Interviewer: What surface does this minibinder cover? Its target is an MPN domain-containing protein from Gammaproteobacteria.

Target sequence: MAFTSTQAARDWLKLKMAGLEREEFIVLYLNQQNQLIAHETLFTGTINSTEVHPREVVKRALYFNAAAVIIAHNHPSGDPTPSQADKTITLRLMQALALVDIHLLDHLVVGGMEIVSFAERGWL

Starting binder: MTIEEQRREAREALEELAEDHSPEAIEIVMSIVDDIDPRIFVRRLRRARRAVRRRRARKRRRQ

Predicted starting complex, target first:
């Protein structure tokens, strides 16, 4: 599967995540051409800075030899507004991934059929 | 280069990087050094190390 545009990734994530009743945290692993090489649901349930383990994200990204990642999670409420915990985990992951030369391209928060992008908001 | 030599290089690079990066980020990456094959990420750490060295050299010239 190859993601050649931001819109293709968003459409895929909406289809995968829009109906979920629990929070899921998904990582998309990308090569140097920003093509999807793998994806995983790494965490389920309540997503916050204590539930998401950055070391696992880094280990999996290295396993796939990713050049970049996109992270995504859903809010079952349908409200895609990022929480402070979402912002905190994003910074933690970005800083850890940068040490191993992996670019965190975006964090996408899915609420119903809507997505908020950290990159579009200038938070990345 | 042996696995153990590569792990030693990874730890040394992370120690050098510690002054210019968040302590939490360093701890996260340090925690995985013994858990994975270091050949997977030693080149990536070398790149980060070179970037820090270049940044420090530019800072000295600017001052």

Designer: It covers two target helices and their adjoining loops. Val58, Leu62, Ala96, Leu99 and Val100 form a hydrophobic patch, bordered by Arg55, Lys59, Arg92, Asn65 and Asp101. The binder meets it mainly with its second and third helices. All structures and binding effects here are computed, not measured.

Interviewer: Does the first candidate, I36V/D37N, cost us anything in binding?

Designer: No, it is predicted to gain binding. In the binder's loop, Ile36 touches the target's Lys59, while the smaller Val36 touches both Lys59 and Leu62, suggesting a closer fit. Neither Asp37 nor Asn37 makes a steady contact. This comparison cannot divide the credit, and both mutations enter the reference, our best design so far.

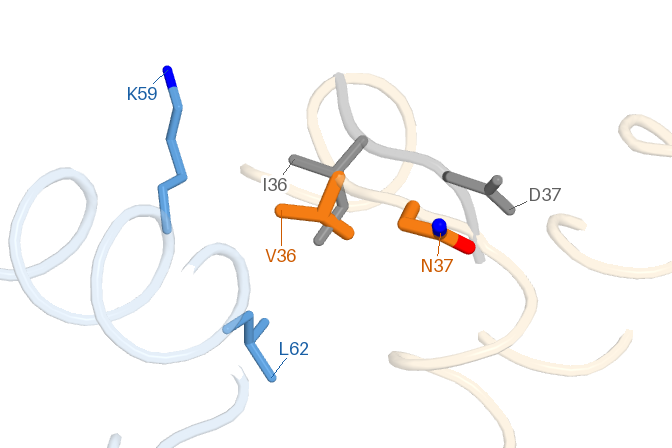
I36V/D37N near target Lys59 and Leu62, with old side chains gray, new ones orange and target residues blue. Only one of the repeated predictions is pictured each time, with dashes for its possible hydrogen bonds; the description keeps to bonds found in a majority of the models.

Interviewer: How would binding shift if the binder took on S31W/I32E?

Designer: It would likely weaken sharply, and no reliable bound structure emerges. On the binder's second helix, Ser31 hydrogen-bonds to the target's Arg55, and Ile32 lies against Arg55, Val58 and Lys59. Tryptophan may be too bulky, or glutamate may put charge where nonpolar packing is needed.

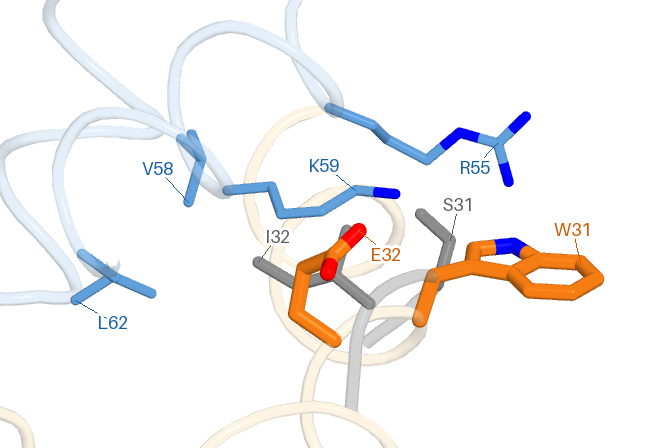
S31W/I32E near target Arg55, Val58, Lys59 and Leu62.

Interviewer: Is binding enhanced by V36I?

Designer: No, predicted binding is diminished. The restored isoleucine touches the target's Lys59 and Leu62 just as valine does, and binder Asp35 even gains a salt bridge to Lys59, so the contacts don't explain the loss. Since Asn37 is unchanged, this isolates a preference for Val36, which stays.

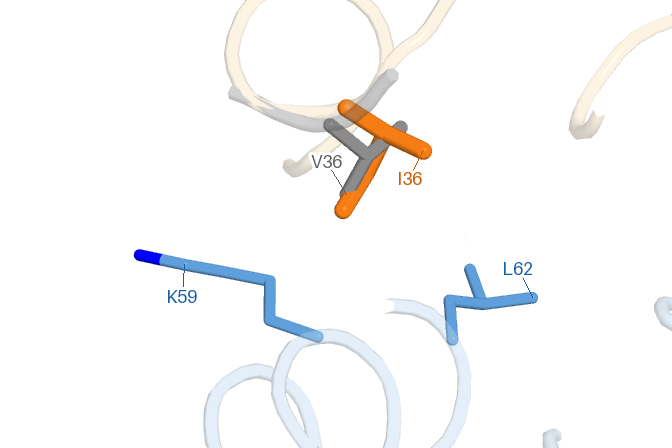
V36I beside target Lys59 and Leu62.

Interviewer: Would I26L/R44Q make the binder better?

Designer: Probably not; it looks unchanged. On the third helix, Arg44 hydrogen-bonds to the target's Asn65 side chain and the backbone of Asn65, Ala66 and Asp101. Gln44 bonds to the backbone of Val100 and Asp101 and rests against Leu62 and Val100, apparently an adequate substitute. On the second helix, Leu26 only grazes the target's Leu99, where Ile26 packs. Neither mutation is kept.

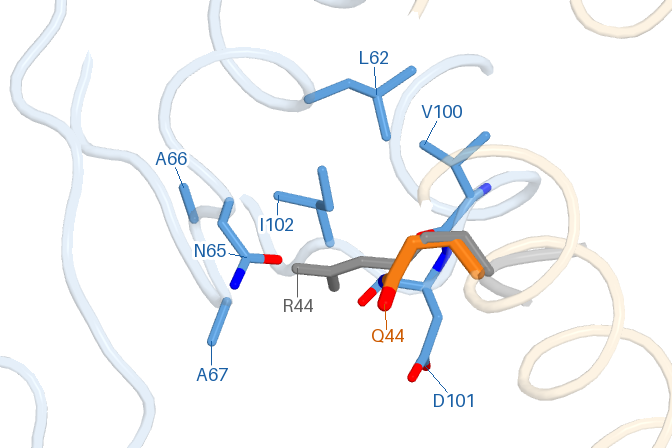
R44Q among target Leu62, Asn65, Ala66, Val100 and Asp101.

Interviewer: Would F41H/L45F likely compromise the binder's hold?

Designer: Yes, the predicted hold is far weaker. The third helix's Phe41 covers the target's Leu62 and Val100. His41 keeps Leu62 and bonds to its backbone, but loses Val100. Phe45 packs against Val100, which Leu45 only brushes, and binder Arg44 loses its bond to the Asn65 backbone. A polar ring may suit this greasy patch poorly, or Phe45 may crowd it.

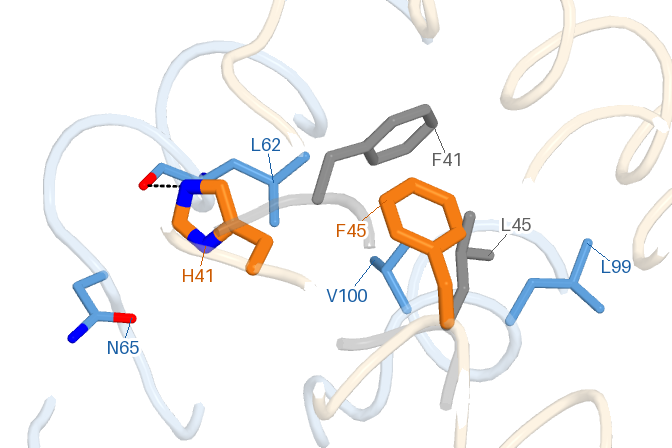
F41H/L45F near target Leu62, Asn65, Leu99 and Val100.

Interviewer: Does I40V/R44W render the binder less effective?

Designer: Yes, much less effective in the prediction. Trp44 lies on the target's Leu62 and Val100 but makes none of arginine's hydrogen bonds. Binder Val36 loses Lys59 and Leu62, and Phe41 loses Leu62 too. Position 40, also on the third helix, makes only glancing contact either way. I suspect the bulky ring displaces its neighbors, though it isn't tested alone.

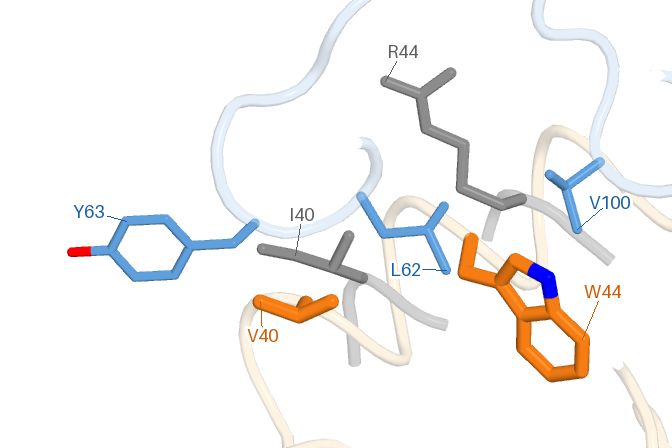
I40V/R44W near target Leu62, Tyr63 and Val100, with the old binder laid onto the new pose.

Interviewer: Is there a binding cost to I26E/I28M?

Designer: Yes, a large predicted loss, with no trustworthy placement of the binder. On the second helix, Ile26 meets the target's Leu99, while Ile28 sits against Pro54, Arg55 and Ala96. Burying glutamate beside a leucine is a plausible cause, but flexible methionine could also fit worse than branched isoleucine.

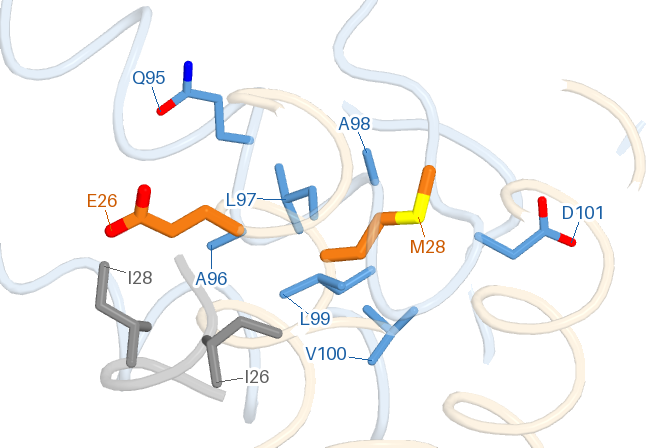
I26E/I28M laid onto the earlier design's pose, near target Gln95, Ala96 and Leu99.

Interviewer: How would binding shift with A25S/I32V?

Designer: It would probably not shift. On the second helix, Ser25 touches the target's Gln95 as alanine does. Val32 keeps Arg55 and Lys59 but no longer reaches Val58. A slightly smaller hydrophobic residue seems sufficient there, and the reference stands.

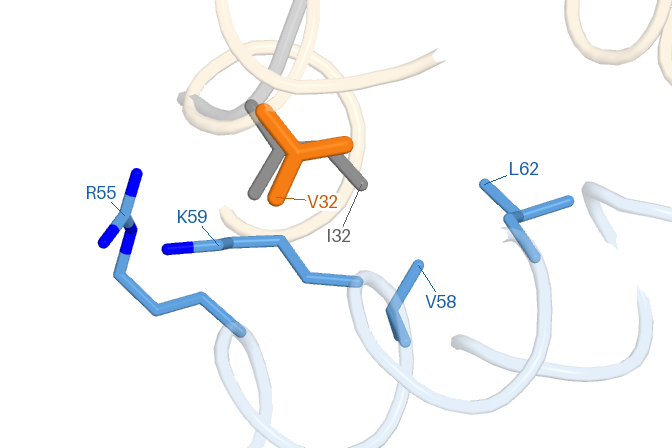
I32V near target Arg55, Val58, Lys59 and Leu62.

Interviewer: Is binding enhanced by A48V?

Designer: Yes, the prediction shows it enhanced. Ala48, on the third helix, touches the target's Leu99. Valine keeps that contact and also reaches Asp101, so its two extra methyl groups probably fill spare room at the patch's edge. Val48 joins Val36 and Asn37 in the reference.

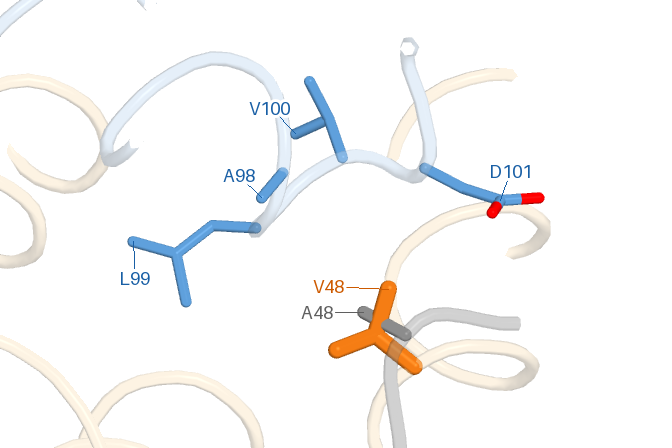
A48V beside target Ala98, Leu99, Val100 and Asp101.

Interviewer: Would E24R/D35R make the binder better?

Designer: Probably not; it looks about the same. The second helix gives up two salt bridges, Glu24 to the target's Arg92 and Asp35 to Arg55, and binder Ser31 loses its hydrogen bonds to Arg55. Arg24 still touches Arg92 despite the like charge, and Arg35 lies along Lys59. These polar pairings may contribute little because water competes for them. The reference is unchanged.

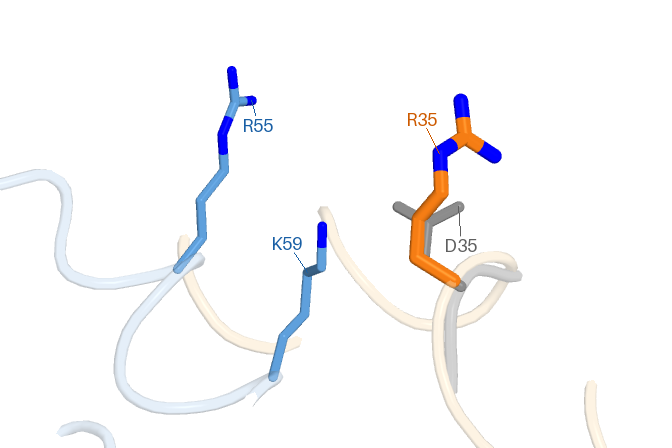
D35R near target Arg55 and Lys59.

Interviewer: Would D35E/R44N compromise the hold?

Designer: Unlikely; the predicted hold stays about the same. The longer Glu35 forms salt bridges with the target's Arg55 and Lys59, where aspartate pairs only with Arg55. Asn44 retains just the Val100 backbone bond from arginine's network and touches Val100 and Asp101, while binder Arg43 picks up Asn65. Gains may offset losses, and neither mutation is adopted.

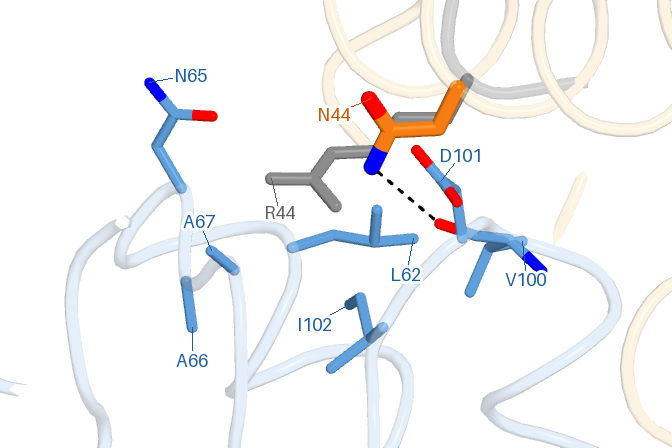
R44N near target Asn65, Ala66, Val100, Asp101 and Ile102.

Interviewer: Does I40Y make the binder less effective?

Designer: No, it is expected to be about equally effective. Ile40 skims the target's Leu62 and Asn65, while tyrosine settles against Asn65. That peripheral contact seems to add little, so isoleucine stays.

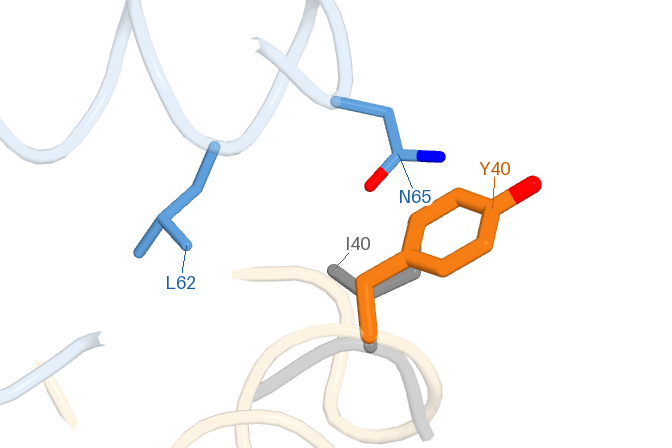
I40Y beside target Leu62 and Asn65.

Interviewer: Does R47Y cost us any binding?

Designer: No cost is predicted; binding holds. The third helix's Arg47 forms a salt bridge with the target's Asp101, and tyrosine simply rests against that residue. The charge pairing looks dispensable, but with no gain we keep arginine.

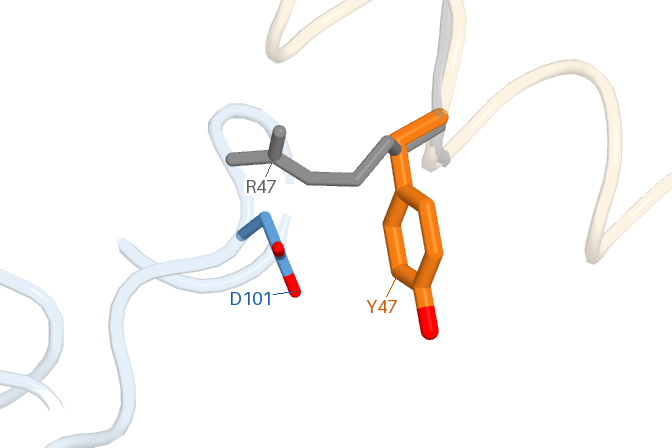
R47Y beside target Asp101.

Interviewer: How would binding shift with V29L/R47K?

Designer: It would probably stay put. On the second helix, Leu29 covers the target's Ala96 and Leu99 just as valine does, and Lys47 preserves the salt bridge to Asp101. Similar chemistry gives similar contacts, and the reference stays.

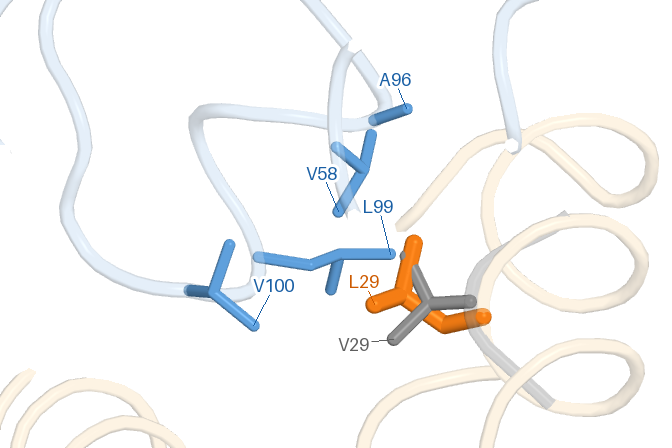
V29L near target Val58, Ala96, Leu99 and Val100.

Interviewer: Is binding enhanced by V36D?

Designer: No, it is predicted to be greatly diminished, and the bound arrangement becomes uncertain. The target's Lys59 might seem to invite an acid, but Val36 packs against both that lysine and Leu62. Aspartate would probably have to shed water in a nonpolar spot. Valine remains.

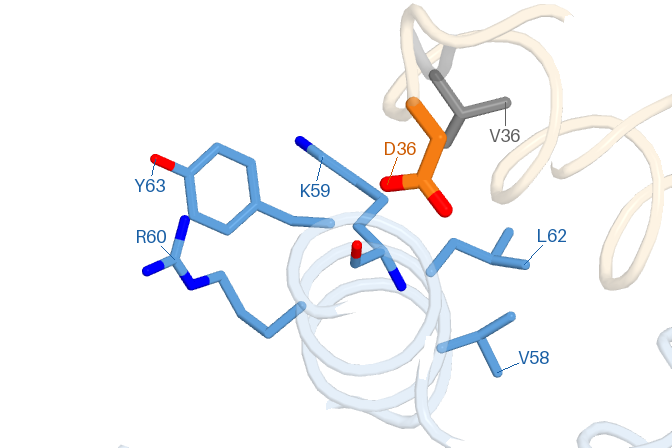
V36D laid onto the earlier design's pose, near target Val58, Lys59, Leu62 and Tyr63.

Interviewer: Would V42A make the binder better?

Designer: Probably not; it looks unchanged. Neither valine nor alanine at this third-helix position has a lasting contact with the target, so trimming it takes nothing obvious from the interface. We keep Val42.

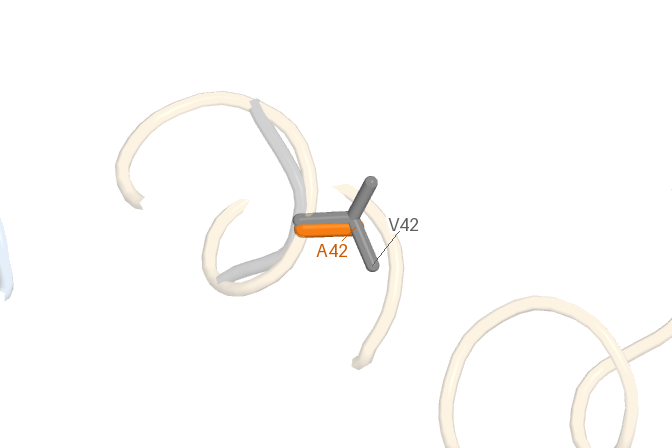
V42A, with no target residue close enough to be drawn.

Interviewer: Would I40R compromise the hold?

Designer: Unlikely; the predicted hold is much the same. Where isoleucine makes only light contact, Arg40 bonds to the target's Tyr63 backbone and lies against Asn65. Binder Arg44 loses its Asn65 backbone bond but gains contact with Leu62. It looks like an even exchange, and it isn't carried forward.

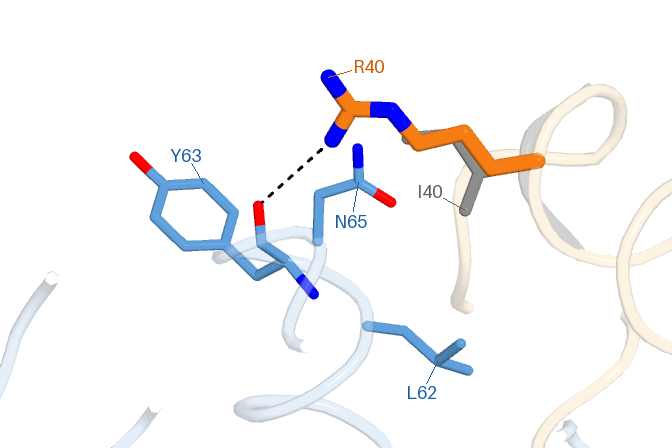
I40R near target Leu62, Tyr63 and Asn65.

Interviewer: Which design comes out best overall?

Designer: The one carrying I36V/D37N/A48V. Its predicted binding is far better than the starting binder's, and its interface is modelled with confidence.

Final binder: MTIEEQRREAREALEELAEDHSPEAIEIVMSIVDDVNPRIFVRRLRRVRRAVRRRRARKRRRQ

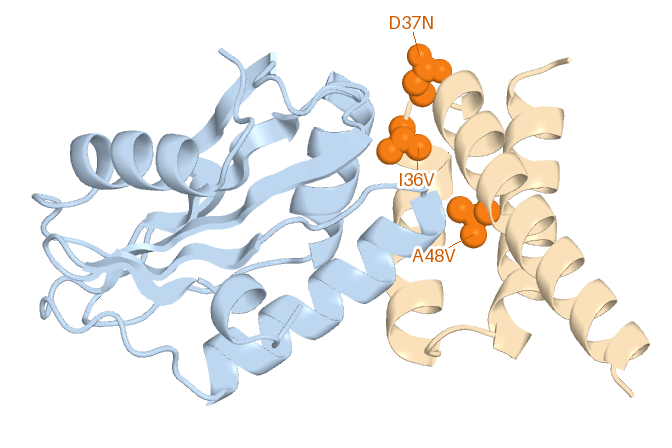
The final complex, with the target pale blue, the binder pale orange and the side chains that differ from the start as orange spheres.

Interviewer: So what does this target want from a binder?

Designer: The predictions favor closely fitted hydrophobic side chains across the patch. The clearest cases are binder Val36 against the target's Lys59 and Leu62, where valine beats isoleucine and aspartate, and binder Val48 against Leu99 and Asp101, where it beats alanine. The binder's Ile26, Ile28, Val29, Ile32 and Phe41 supply much of the remaining packing, with leucine tolerated at 26 and 29, and valine at 32.

Binder position 44 seems to want a hydrogen-bond donor for the target's backbone around Val100 and Asp101, whether arginine, glutamine or asparagine. The salt bridges from positions 24, 35 and 47 look optional, and extra contacts from 40 bring no predicted gain.

The predictions argue most directly against aspartate at 36. Glutamate at 26 or 32, histidine at 41 and tryptophan at 31 or 44 also look worth avoiding, as do their partners Met28, Phe45 and, less plausibly, Val40, since those losses all come from paired mutations.